The target is a permease from Paracoccus.

Target sequence: MQEPEIDNGRPDGVLAEGPDGLSLPDLSDLMQAGVAGEGADHQIDPAFLTTRAALEKAWVDYAACDHRAAEAGFATTDAGRAAMAGMDRIQHRIRDIETGLAARPAGNLAELRLKIALLSLDGQLRPEFEAGVLADAMRLLAAREKG

Starting binder, a 65-residue minibinder: MSEFESLAKLREEAAKAIAEAKNKDEAKREVERLIEKYLPDFSEEDKAYYTKPYYKMIKDYFKRR

In silico complex, binder last:
Amino acid sequence: MQEPEIDNGRPDGVLAEGPDGLSLPDLSDLMQAGVAGEGADHQIDPAFLTTRAALEKAWVDYAACDHRAAEAGFATTDAGRAAMAGMDRIQHRIRDIETGLAARPAGNLAELRLKIALLSLDGQLRPEFEAGVLADAMRLLAAREKG
Amino acid sequence: MSEFESLAKLREEAAKAIAEAKNKDEAKREVERLIEKYLPDFSEEDKAYYTKPYYKMIKDYFKRR
């Protein structure tokens, strides 16, 4: 019954997930609205980049732990249960990282775009982060209008 | 059924449902159905927490080809 077929043909990169669905290209469209003319790499505080790397590593660790849980039969063995507990611990760490990121004010639109990308689920910004991200956006847009 | 057993069944059925889905939208609907099937008494916050890895799995699966 199991068919491991994969046939999607999507070419887009691995930017963090954007609004509305599981598509990172939707975030690329938002980047055009924000800071296309300002250059992003040198404007991003290293703390945001460190957070991105920590999230990427945590998801890799989650996948490895998930693989071990599957090999051990998930809840049918003590080893499987231990791996599933490990997956849960990694998910809590991911949530802690995301919470810290949400609390860090974005100092420019490039940082805000990255923050939105990293805090989105299935291409949609998670509800618990909407107010803080909106406050960042309003503050930054107001600052740009005033020069 | 213990919480670990529910999460394990969810994981196994979600992986199969994603592999069999025609597109991302169908895979997402199936994952959401399975969350309600195995974790019906979880808060909305906890359901979203456990949904997130599957939505990432869907993204990775359909991006690959």
């Amino acid at each position: 019954m199991q068919e491991p077929e994969i046939d999607n043909g999507r070419p887009d990169g691995v930017l963090a997930e954007g609004p509305d669905g599981l598509s990172l290209p939707d975030l690329s469209d938002l980047m055009q609205a924000g800071v296309a003319g300002e250059g992003a790499d040198h404007q991003i505080d290293p703390a945001f980049l460190t957070t991105r790397a920590a999230l990427e590593k945590a998801w890799v660790d989650y996948a490895a732990c998930d693989h071990r849980a599957a090999e051990a039969g998930f809840a049918t063995t003590d080893a499987g249960r231990a791996a599933m507990a490990g997956m849960d611990r990694i998910q809590h760490r991911i949530r802690d990282i995301e919470t810290g990121l949400a609390a860090r004010p974005a100092g420019n639109l490039a940082e805000l775009r990255l923050k939105i990308a990293l805090l989105s689920l299935d291409g949609q910004l998670r509800p618990e982060f909407e107010a803080g991200v909106l406050a960042d956006a309003m503050r930054l847009l107001a600052a740009r209008e005033k020069g | 059924m213990s919480e670990f057993e529910s999460l394990a069944k969810l994981r196994e059925e979600a992986a199969k449902a994603i592999a069999e889905a025609k597109n991302k939208d169908e895979a997402k609907r199936e994952v959401e159905r399975l969350i309600e099937k195995y974790l019906p008494d979880f808060s909305e916050e906890d359901k979203a927490y456990y949904t997130k890895p599957y939505y990432k799995m869907i993204k990775d699966y359909f991006k690959r080809r």

All structures here are computed, and each reported effect reflects a model's assessment of the interface, not a measurement.

The first design makes the replacements E5H, R11K and E45W in the starting binder, and predicted affinity decreases. In the starting complex, binder Arg11 forms a salt bridge with target Asp66 and lies against Phe74, while binder Glu45 pairs with target Arg95. Tryptophan cannot supply the latter charge pair, and lysine has less reach than arginine. The variant has no reliable pose, so these explanations are inferences.

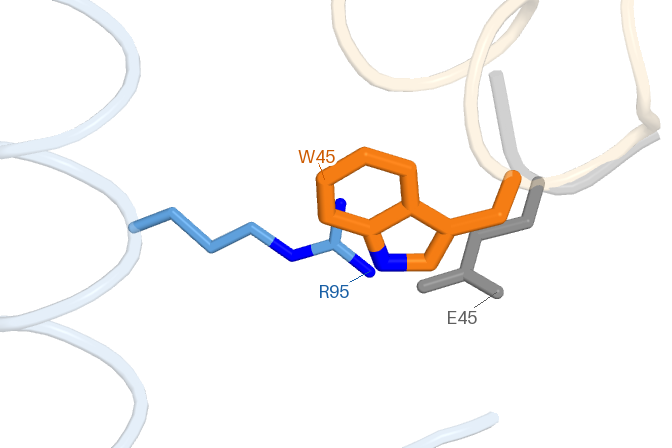
E45W near target Arg95, overlaid on the earlier pose, with the old side chain in gray, the new one in orange and target residues in blue. Here and below, any dashes link polar atoms that lie close in one sampled model; some don't hold up in repeat predictions, and the text doesn't count them.

With F4H, R11L and R65D, the design scores below the starting binder. Phe4, on the binder's first helix, originally rests on target Arg81 and Ala85, and histidine offers a smaller, more polar ring. Leucine at position 11 has no charge for target Asp66. Either change could explain why the model cannot place the binder with confidence, whereas binder Arg65 has no stable contact to lose.

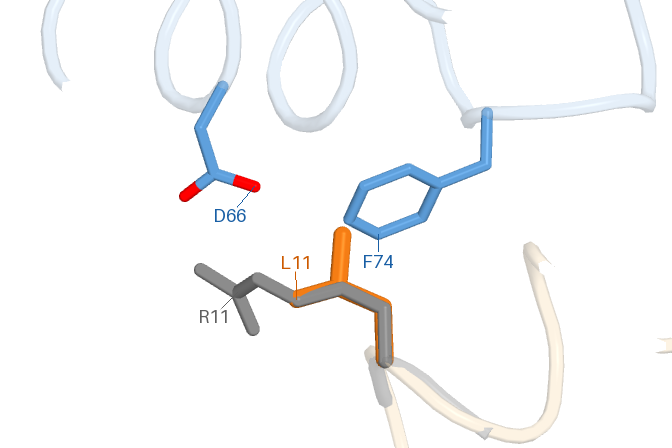
R11L beside target Asp66 and Phe74, overlaid on the earlier pose.

The predicted effect of Y55I, Y61W and R64L is negative. All lie on the binder's third helix, but only Tyr55 consistently touches the target, at Leu121 and Asp122. A shorter, branched isoleucine may cover this loop less well than the aromatic ring. No dependable pose is available to test that idea.

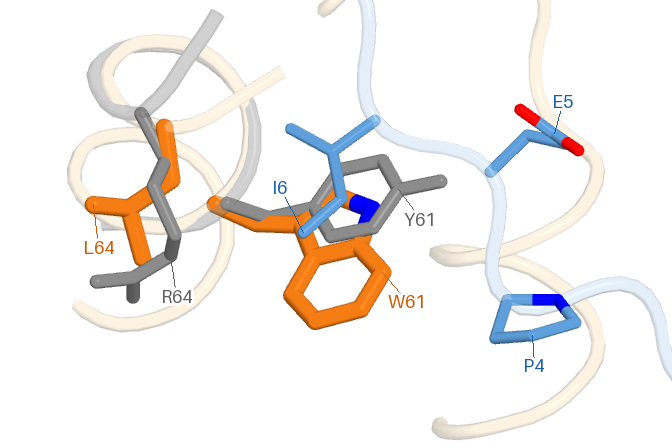
Y61W and R64L with target Pro4, Glu5 and Ile6, overlaid on the earlier pose.

Combining A48R with M57F makes predicted affinity fall. In the starting binder, Ala48 only grazes target Leu121 and Met57 has no persistent target contact. Both replacements add bulk to the third helix and the binder's placement becomes uncertain, but the original contacts do not explain the result.

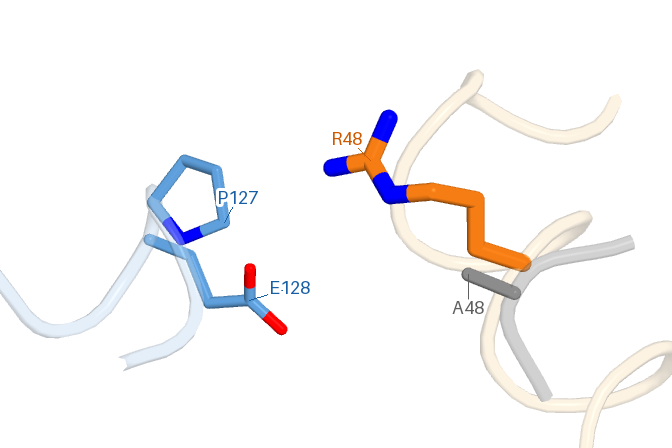
A48R with target Pro127 and Glu128.

A design carrying E12D, P53V and R64Q scores below the starting binder. Binder Pro53 originally nestles against target Trp59, Tyr62 and Gln91, and binder Glu12 lies on target Phe74. Valine may fit the aromatic surface less closely than the compact proline ring, and aspartate shortens the side chain available to Phe74. The variant's pose is unresolved.

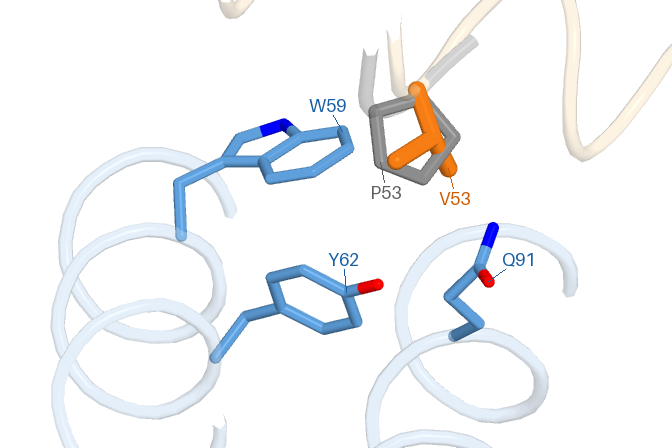
P53V among target Trp59, Tyr62 and Gln91, overlaid on the earlier pose.

When K52L, M57F and K59V are introduced, predicted affinity rises sharply. Binder Lys52 touches target Trp59 and Leu121 and pairs with Glu98, but it also brings a positive charge close to Arg126. Leu52 gives up the salt bridge and rests against Trp59 and Arg126, so relief of repulsion plausibly outweighs the lost pair.

The pose shifts, and binder Lys24 gains a salt bridge with target Asp122. Binder Val59 meets target Leu121 and Asp122, where the lysine had no stable contact, while Phe57 makes no lasting contact. The contributions cannot be separated, and all three replacements carry forward in the new running best.

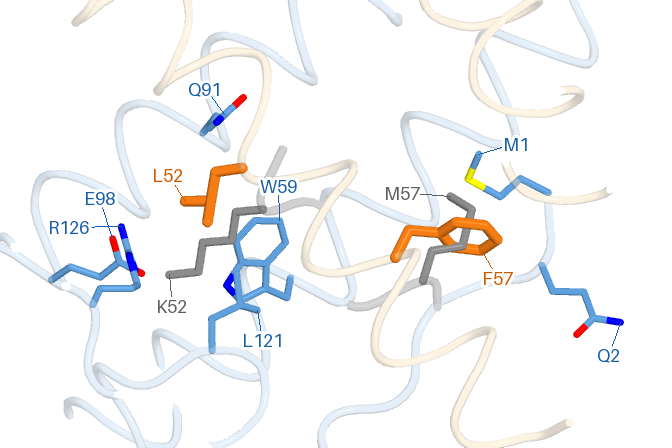
K52L and M57F, with target residues including Trp59, Glu98, Leu121 and Arg126.

Adding R11H, A14I and K56R has a strongly negative predicted effect. Histidine is shorter than arginine and mostly neutral, so it is unlikely to preserve the salt bridge from binder position 11 to target Asp66. Binder position 56, which lies against target Trp59, keeps its charge, and Ala14 has no regular target contact. With no credible pose for the variant, the lost salt bridge is only a likely cause.

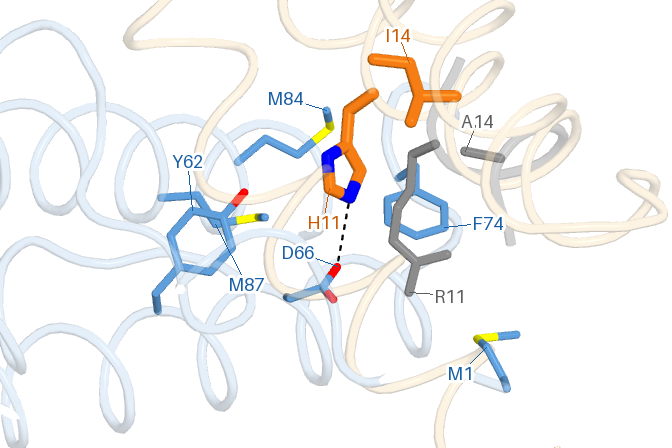
R11H and A14I, with target residues including Tyr62, Asp66, Phe74 and Met87.

Predicted affinity increases with A48R and K56R. Binder Ala48 has no stable contact in the running best, whereas Arg48 reaches target Glu128, lying against it and forming a salt bridge. Binder Arg56 stays on target Trp59, where its flat, charged end may suit the indole ring better than a lysine does.

As the pose adjusts, binder Asp46 pairs with target Arg95. Binder Tyr49 trades hydrogen bonds to target Asp88 and the His92 backbone for one to Glu98. Both replacements are retained in the running best. Each also occurs in an earlier, lower-scoring design, so their value appears to depend on the accompanying residues.

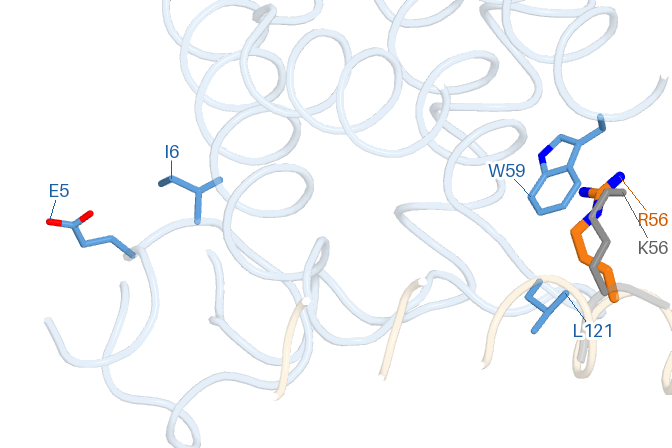
K56R with target Glu5, Ile6, Trp59 and Leu121.

The pair L52I and R56K scores below this new running best. Both binder positions still touch target Trp59, but Ile52 lacks the contact with target Arg126 that leucine makes. The binder also moves, and its Tyr49 loses hold of target Glu98. Isoleucine branches closer to the backbone and may fill this site less well, although the lysine could also contribute.

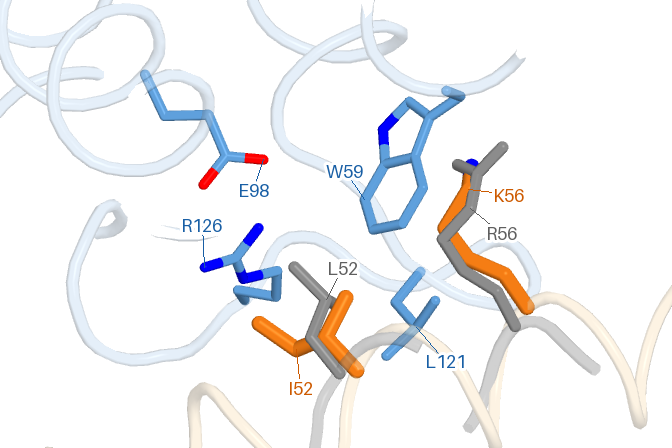
L52I and R56K with target Trp59, Glu98, Leu121 and Arg126.

For E45Y with R48K, the predicted effect is negative. Binder Glu45 now only brushes target Arg95, whereas Tyr45 lies against it and forms a hydrogen bond with Thr99. In the shifted pose, however, binder Lys48 scarcely reaches target Glu128 and the salt bridge disappears. That loss may outweigh the contacts added by the tyrosine.

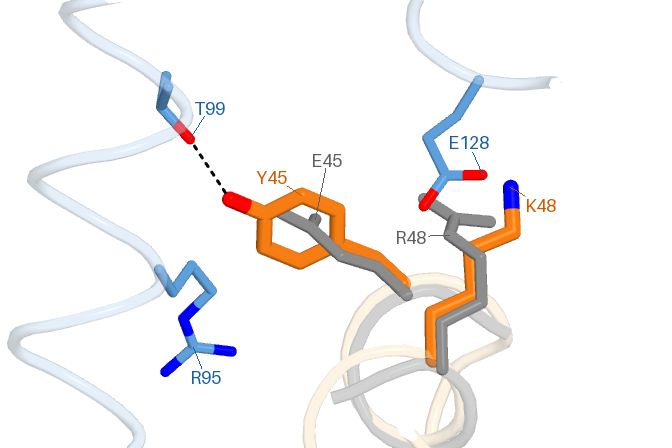
E45Y and R48K with target Arg95, Thr99 and Glu128.

Predicted affinity falls with A8G, E32N and R56K. The methyl group of binder Ala8 sits against target Phe74 and Met84, and glycine leaves only a faint contact while tending to destabilize a helix. Binder position 32 remains without a steady partner, and Lys56 still touches target Trp59. The pose changes as well: binder Phe4 leaves target Met84, and binder Asp46 loses its salt bridge with target Arg95. Looser packing of the first helix is one plausible cause.

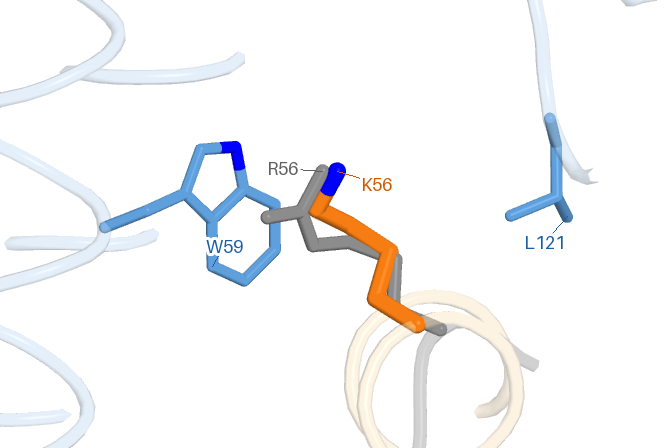
R56K with target Trp59 and Leu121.

The design with K24Y and L52R scores far below the running best. On the binder's second helix, Tyr24 makes a hydrogen bond to target Asp122 in place of the lysine's salt bridge. Binder Arg52 touches target Trp59 and Leu121 and pairs with Glu98, but places a positive charge beside Arg126, as the original lysine did. In the altered pose, binder Tyr49 loses target Glu98 and binder Glu45 approaches the like-charged target Glu128. These repulsions probably cost more than the new salt bridge provides.

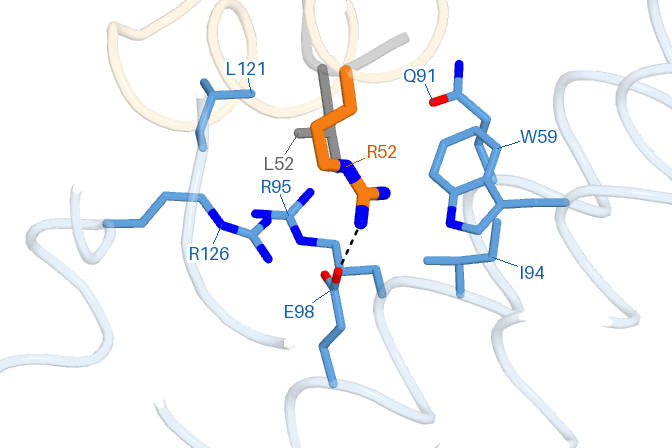
L52R, with target residues including Trp59, Glu98, Leu121 and Arg126.

R48K together with P53Y produces a large decrease in predicted affinity. Here binder Lys48 keeps the salt bridge with target Glu128, though not the arginine's close packing. Binder Tyr53 retains the proline's contacts with target Trp59 and Tyr62 and adds a hydrogen bond to Asp66. However, binder Glu12 leaves target Phe74, and binder Tyr50 loses its hydrogen bond to target Asp88. The larger ring may displace the binder enough to disturb these other contacts.

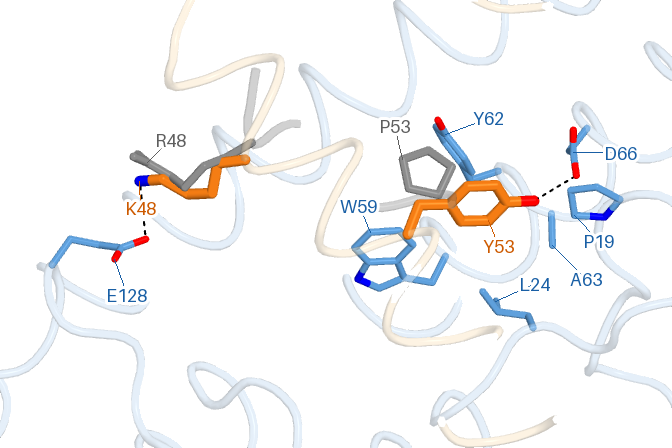
P53Y and R48K, with target residues including Trp59, Tyr62, Asp66 and Glu128.

With E5V, R11H and Y49H, predicted affinity drops steeply. Binder His11 touches target Phe74 and Met87, but holds Asp66 by a hydrogen bond instead of a salt bridge. Binder Tyr49 spans target Gln91, Ile94, Arg95 and Glu98, while the smaller His49 keeps only Gln91 and Arg95 and loses the hydrogen bond to Glu98. Binder Val5 gives up a marginal contact with target Ala75. The two histidines are the likelier causes, since each weakens a well-formed interaction.

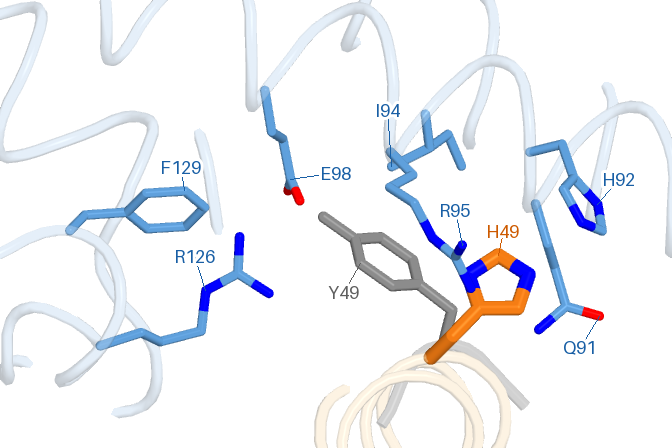
Y49H, with target residues including Gln91, Ile94, Arg95 and Glu98.

The predicted effect of R11F, E12K and R56L is strongly negative. Phenylalanine at binder position 11 cannot pair with target Asp66, and Lys12 reverses the charge of a side chain that rests on target Phe74. Leucine at binder position 56 removes the cation from target Trp59. The model settles on no clear pose, and any of these changes could be responsible.

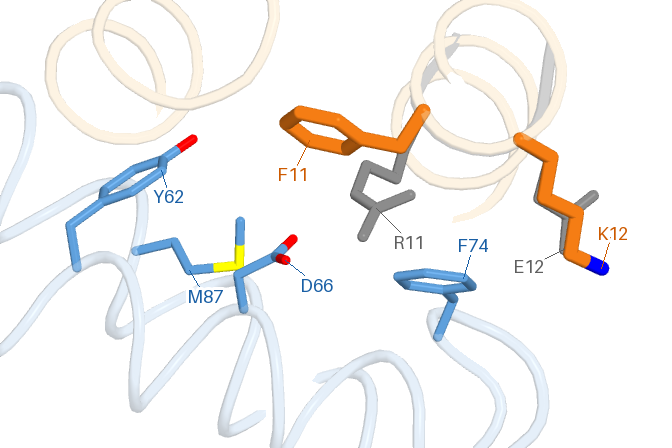
R11F and E12K with target Tyr62, Asp66, Phe74 and Met87, overlaid on the earlier pose.

A design combining F4L, Y49A and P53E scores far below the running best. Leucine removes the binder ring that now lies on target Met84 and Ala85, and alanine removes the one spanning target Gln91 to Glu98. Glutamate puts a negative charge where binder Pro53 meets target Trp59 and Tyr62. The variant cannot be placed reliably, which is consistent with a broad loss of packing.

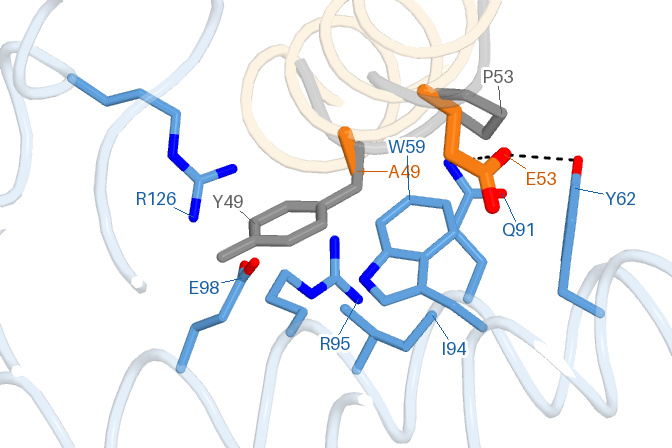
Y49A and P53E, with target residues including Trp59, Tyr62, Arg95 and Glu98.

Predicted affinity decreases greatly with E12T and R56L. Threonine is shorter than binder Glu12 and less favorable in a helix, so it may not maintain the contact with target Phe74. Leucine again removes the positive charge from target Trp59, and the pose is again uncertain. Both designs with Leu56 also alter position 12, so the two effects remain confounded.

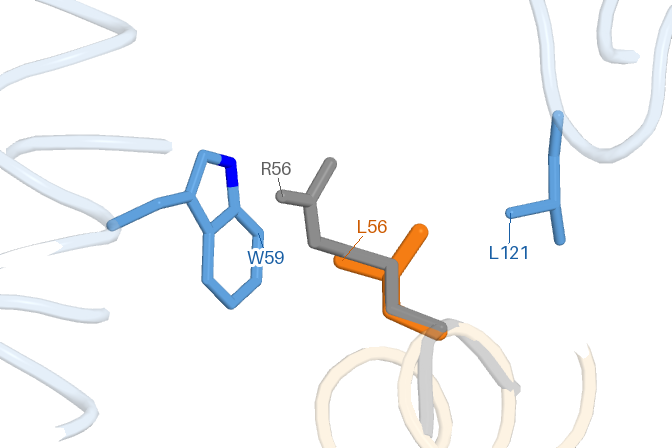
R56L with target Trp59 and Leu121, overlaid on the earlier pose.

When K24E is paired with L52K, predicted affinity falls sharply. Glutamate at binder position 24 would face target Asp122 with a like charge where lysine forms a salt bridge. Lysine at binder position 52 would restore the positive charge near target Arg126. Repulsion at both sites is a reasonable inference, although no trustworthy pose confirms it.

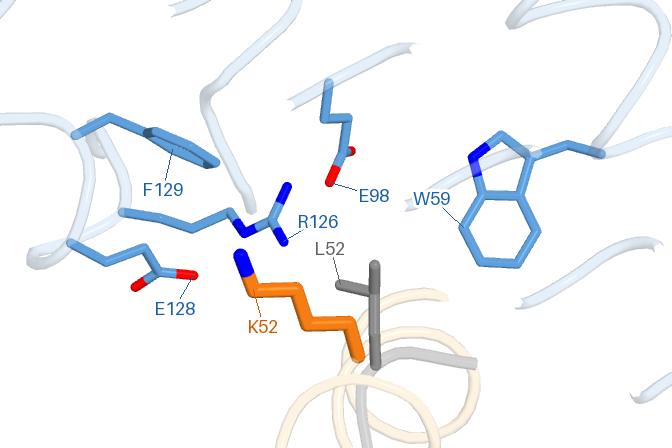
L52K with target Trp59, Glu98, Arg126, Glu128 and Phe129, overlaid on the earlier pose.

The replacements A19K, T51S and R56K have a negative predicted effect. Binder positions 19 and 51 have no stable target contact before or after, and Lys56 still lies against target Trp59, so the contacts offer no clear explanation. Every design that restores Lys56 scores lower, which suggests a preference for arginine, but none makes that replacement alone.

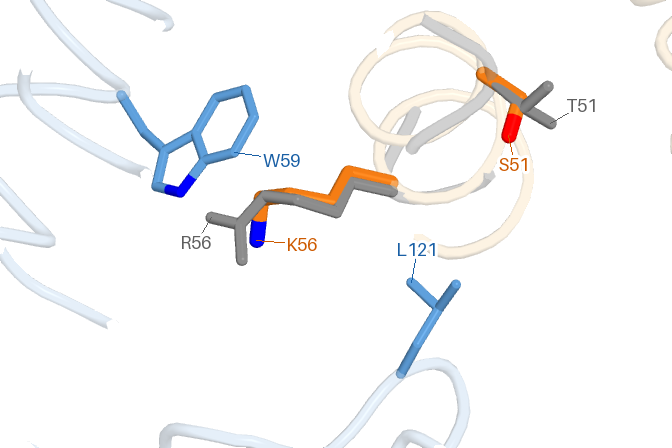
R56K and T51S with target Trp59 and Leu121, with the earlier binder overlaid on the new pose.

The best design overall carries A48R, K52L, K56R, M57F and K59V. It scores far above the starting binder, and its interface is modelled with confidence.

Its sequence is: MSEFESLAKLREEAAKAIAEAKNKDEAKREVERLIEKYLPDFSEEDKRYYTLPYYRFIVDYFKRR

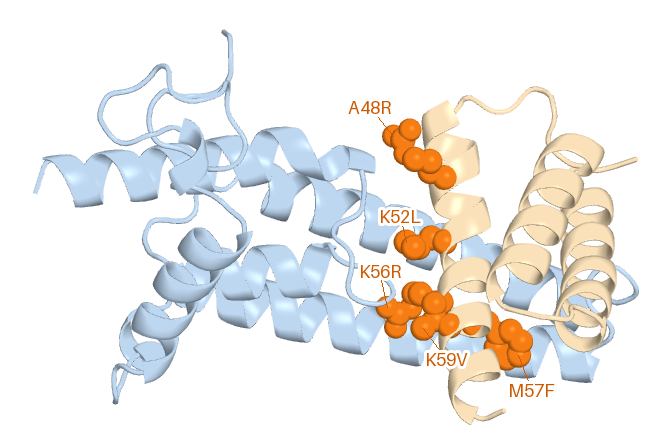
The complete final complex, with the target in pale blue, the binder in pale orange and side chains that differ from the start as orange spheres.

The predictions favor a binder whose third helix gathers closely around target Trp59. Binder position 52 is best served by an uncharged leucine beside target Arg126, position 53 by a compact proline against Trp59 and Tyr62, and position 56 by an arginine on Trp59. Binder Tyr49 supplies a long aromatic side chain across target Gln91, Ile94 and Arg95, with a hydroxyl for Glu98. Binder Tyr50 forms a hydrogen bond with target Asp88, and binder Tyr55 and Val59 cover the target loop at Leu121 and Asp122. On the first helix, binder Phe4, Ala8 and Glu12 lie across the patch formed by target Phe74, Met84 and Ala85.

Around this packing, the favored charge pairs are binder Arg11 with target Asp66, binder Lys24 with target Asp122, binder Asp46 with target Arg95, and binder Arg48 with target Glu128. The predictions argue against a positive charge at binder position 52, a negative one at 24, smaller side chains at 8 or 49, and replacing Arg11, Glu12 or Pro53 with any of the residues tried. They also lean toward arginine over lysine at 48 and 56. Because every design combines several replacements, these preferences for individual positions remain inferences.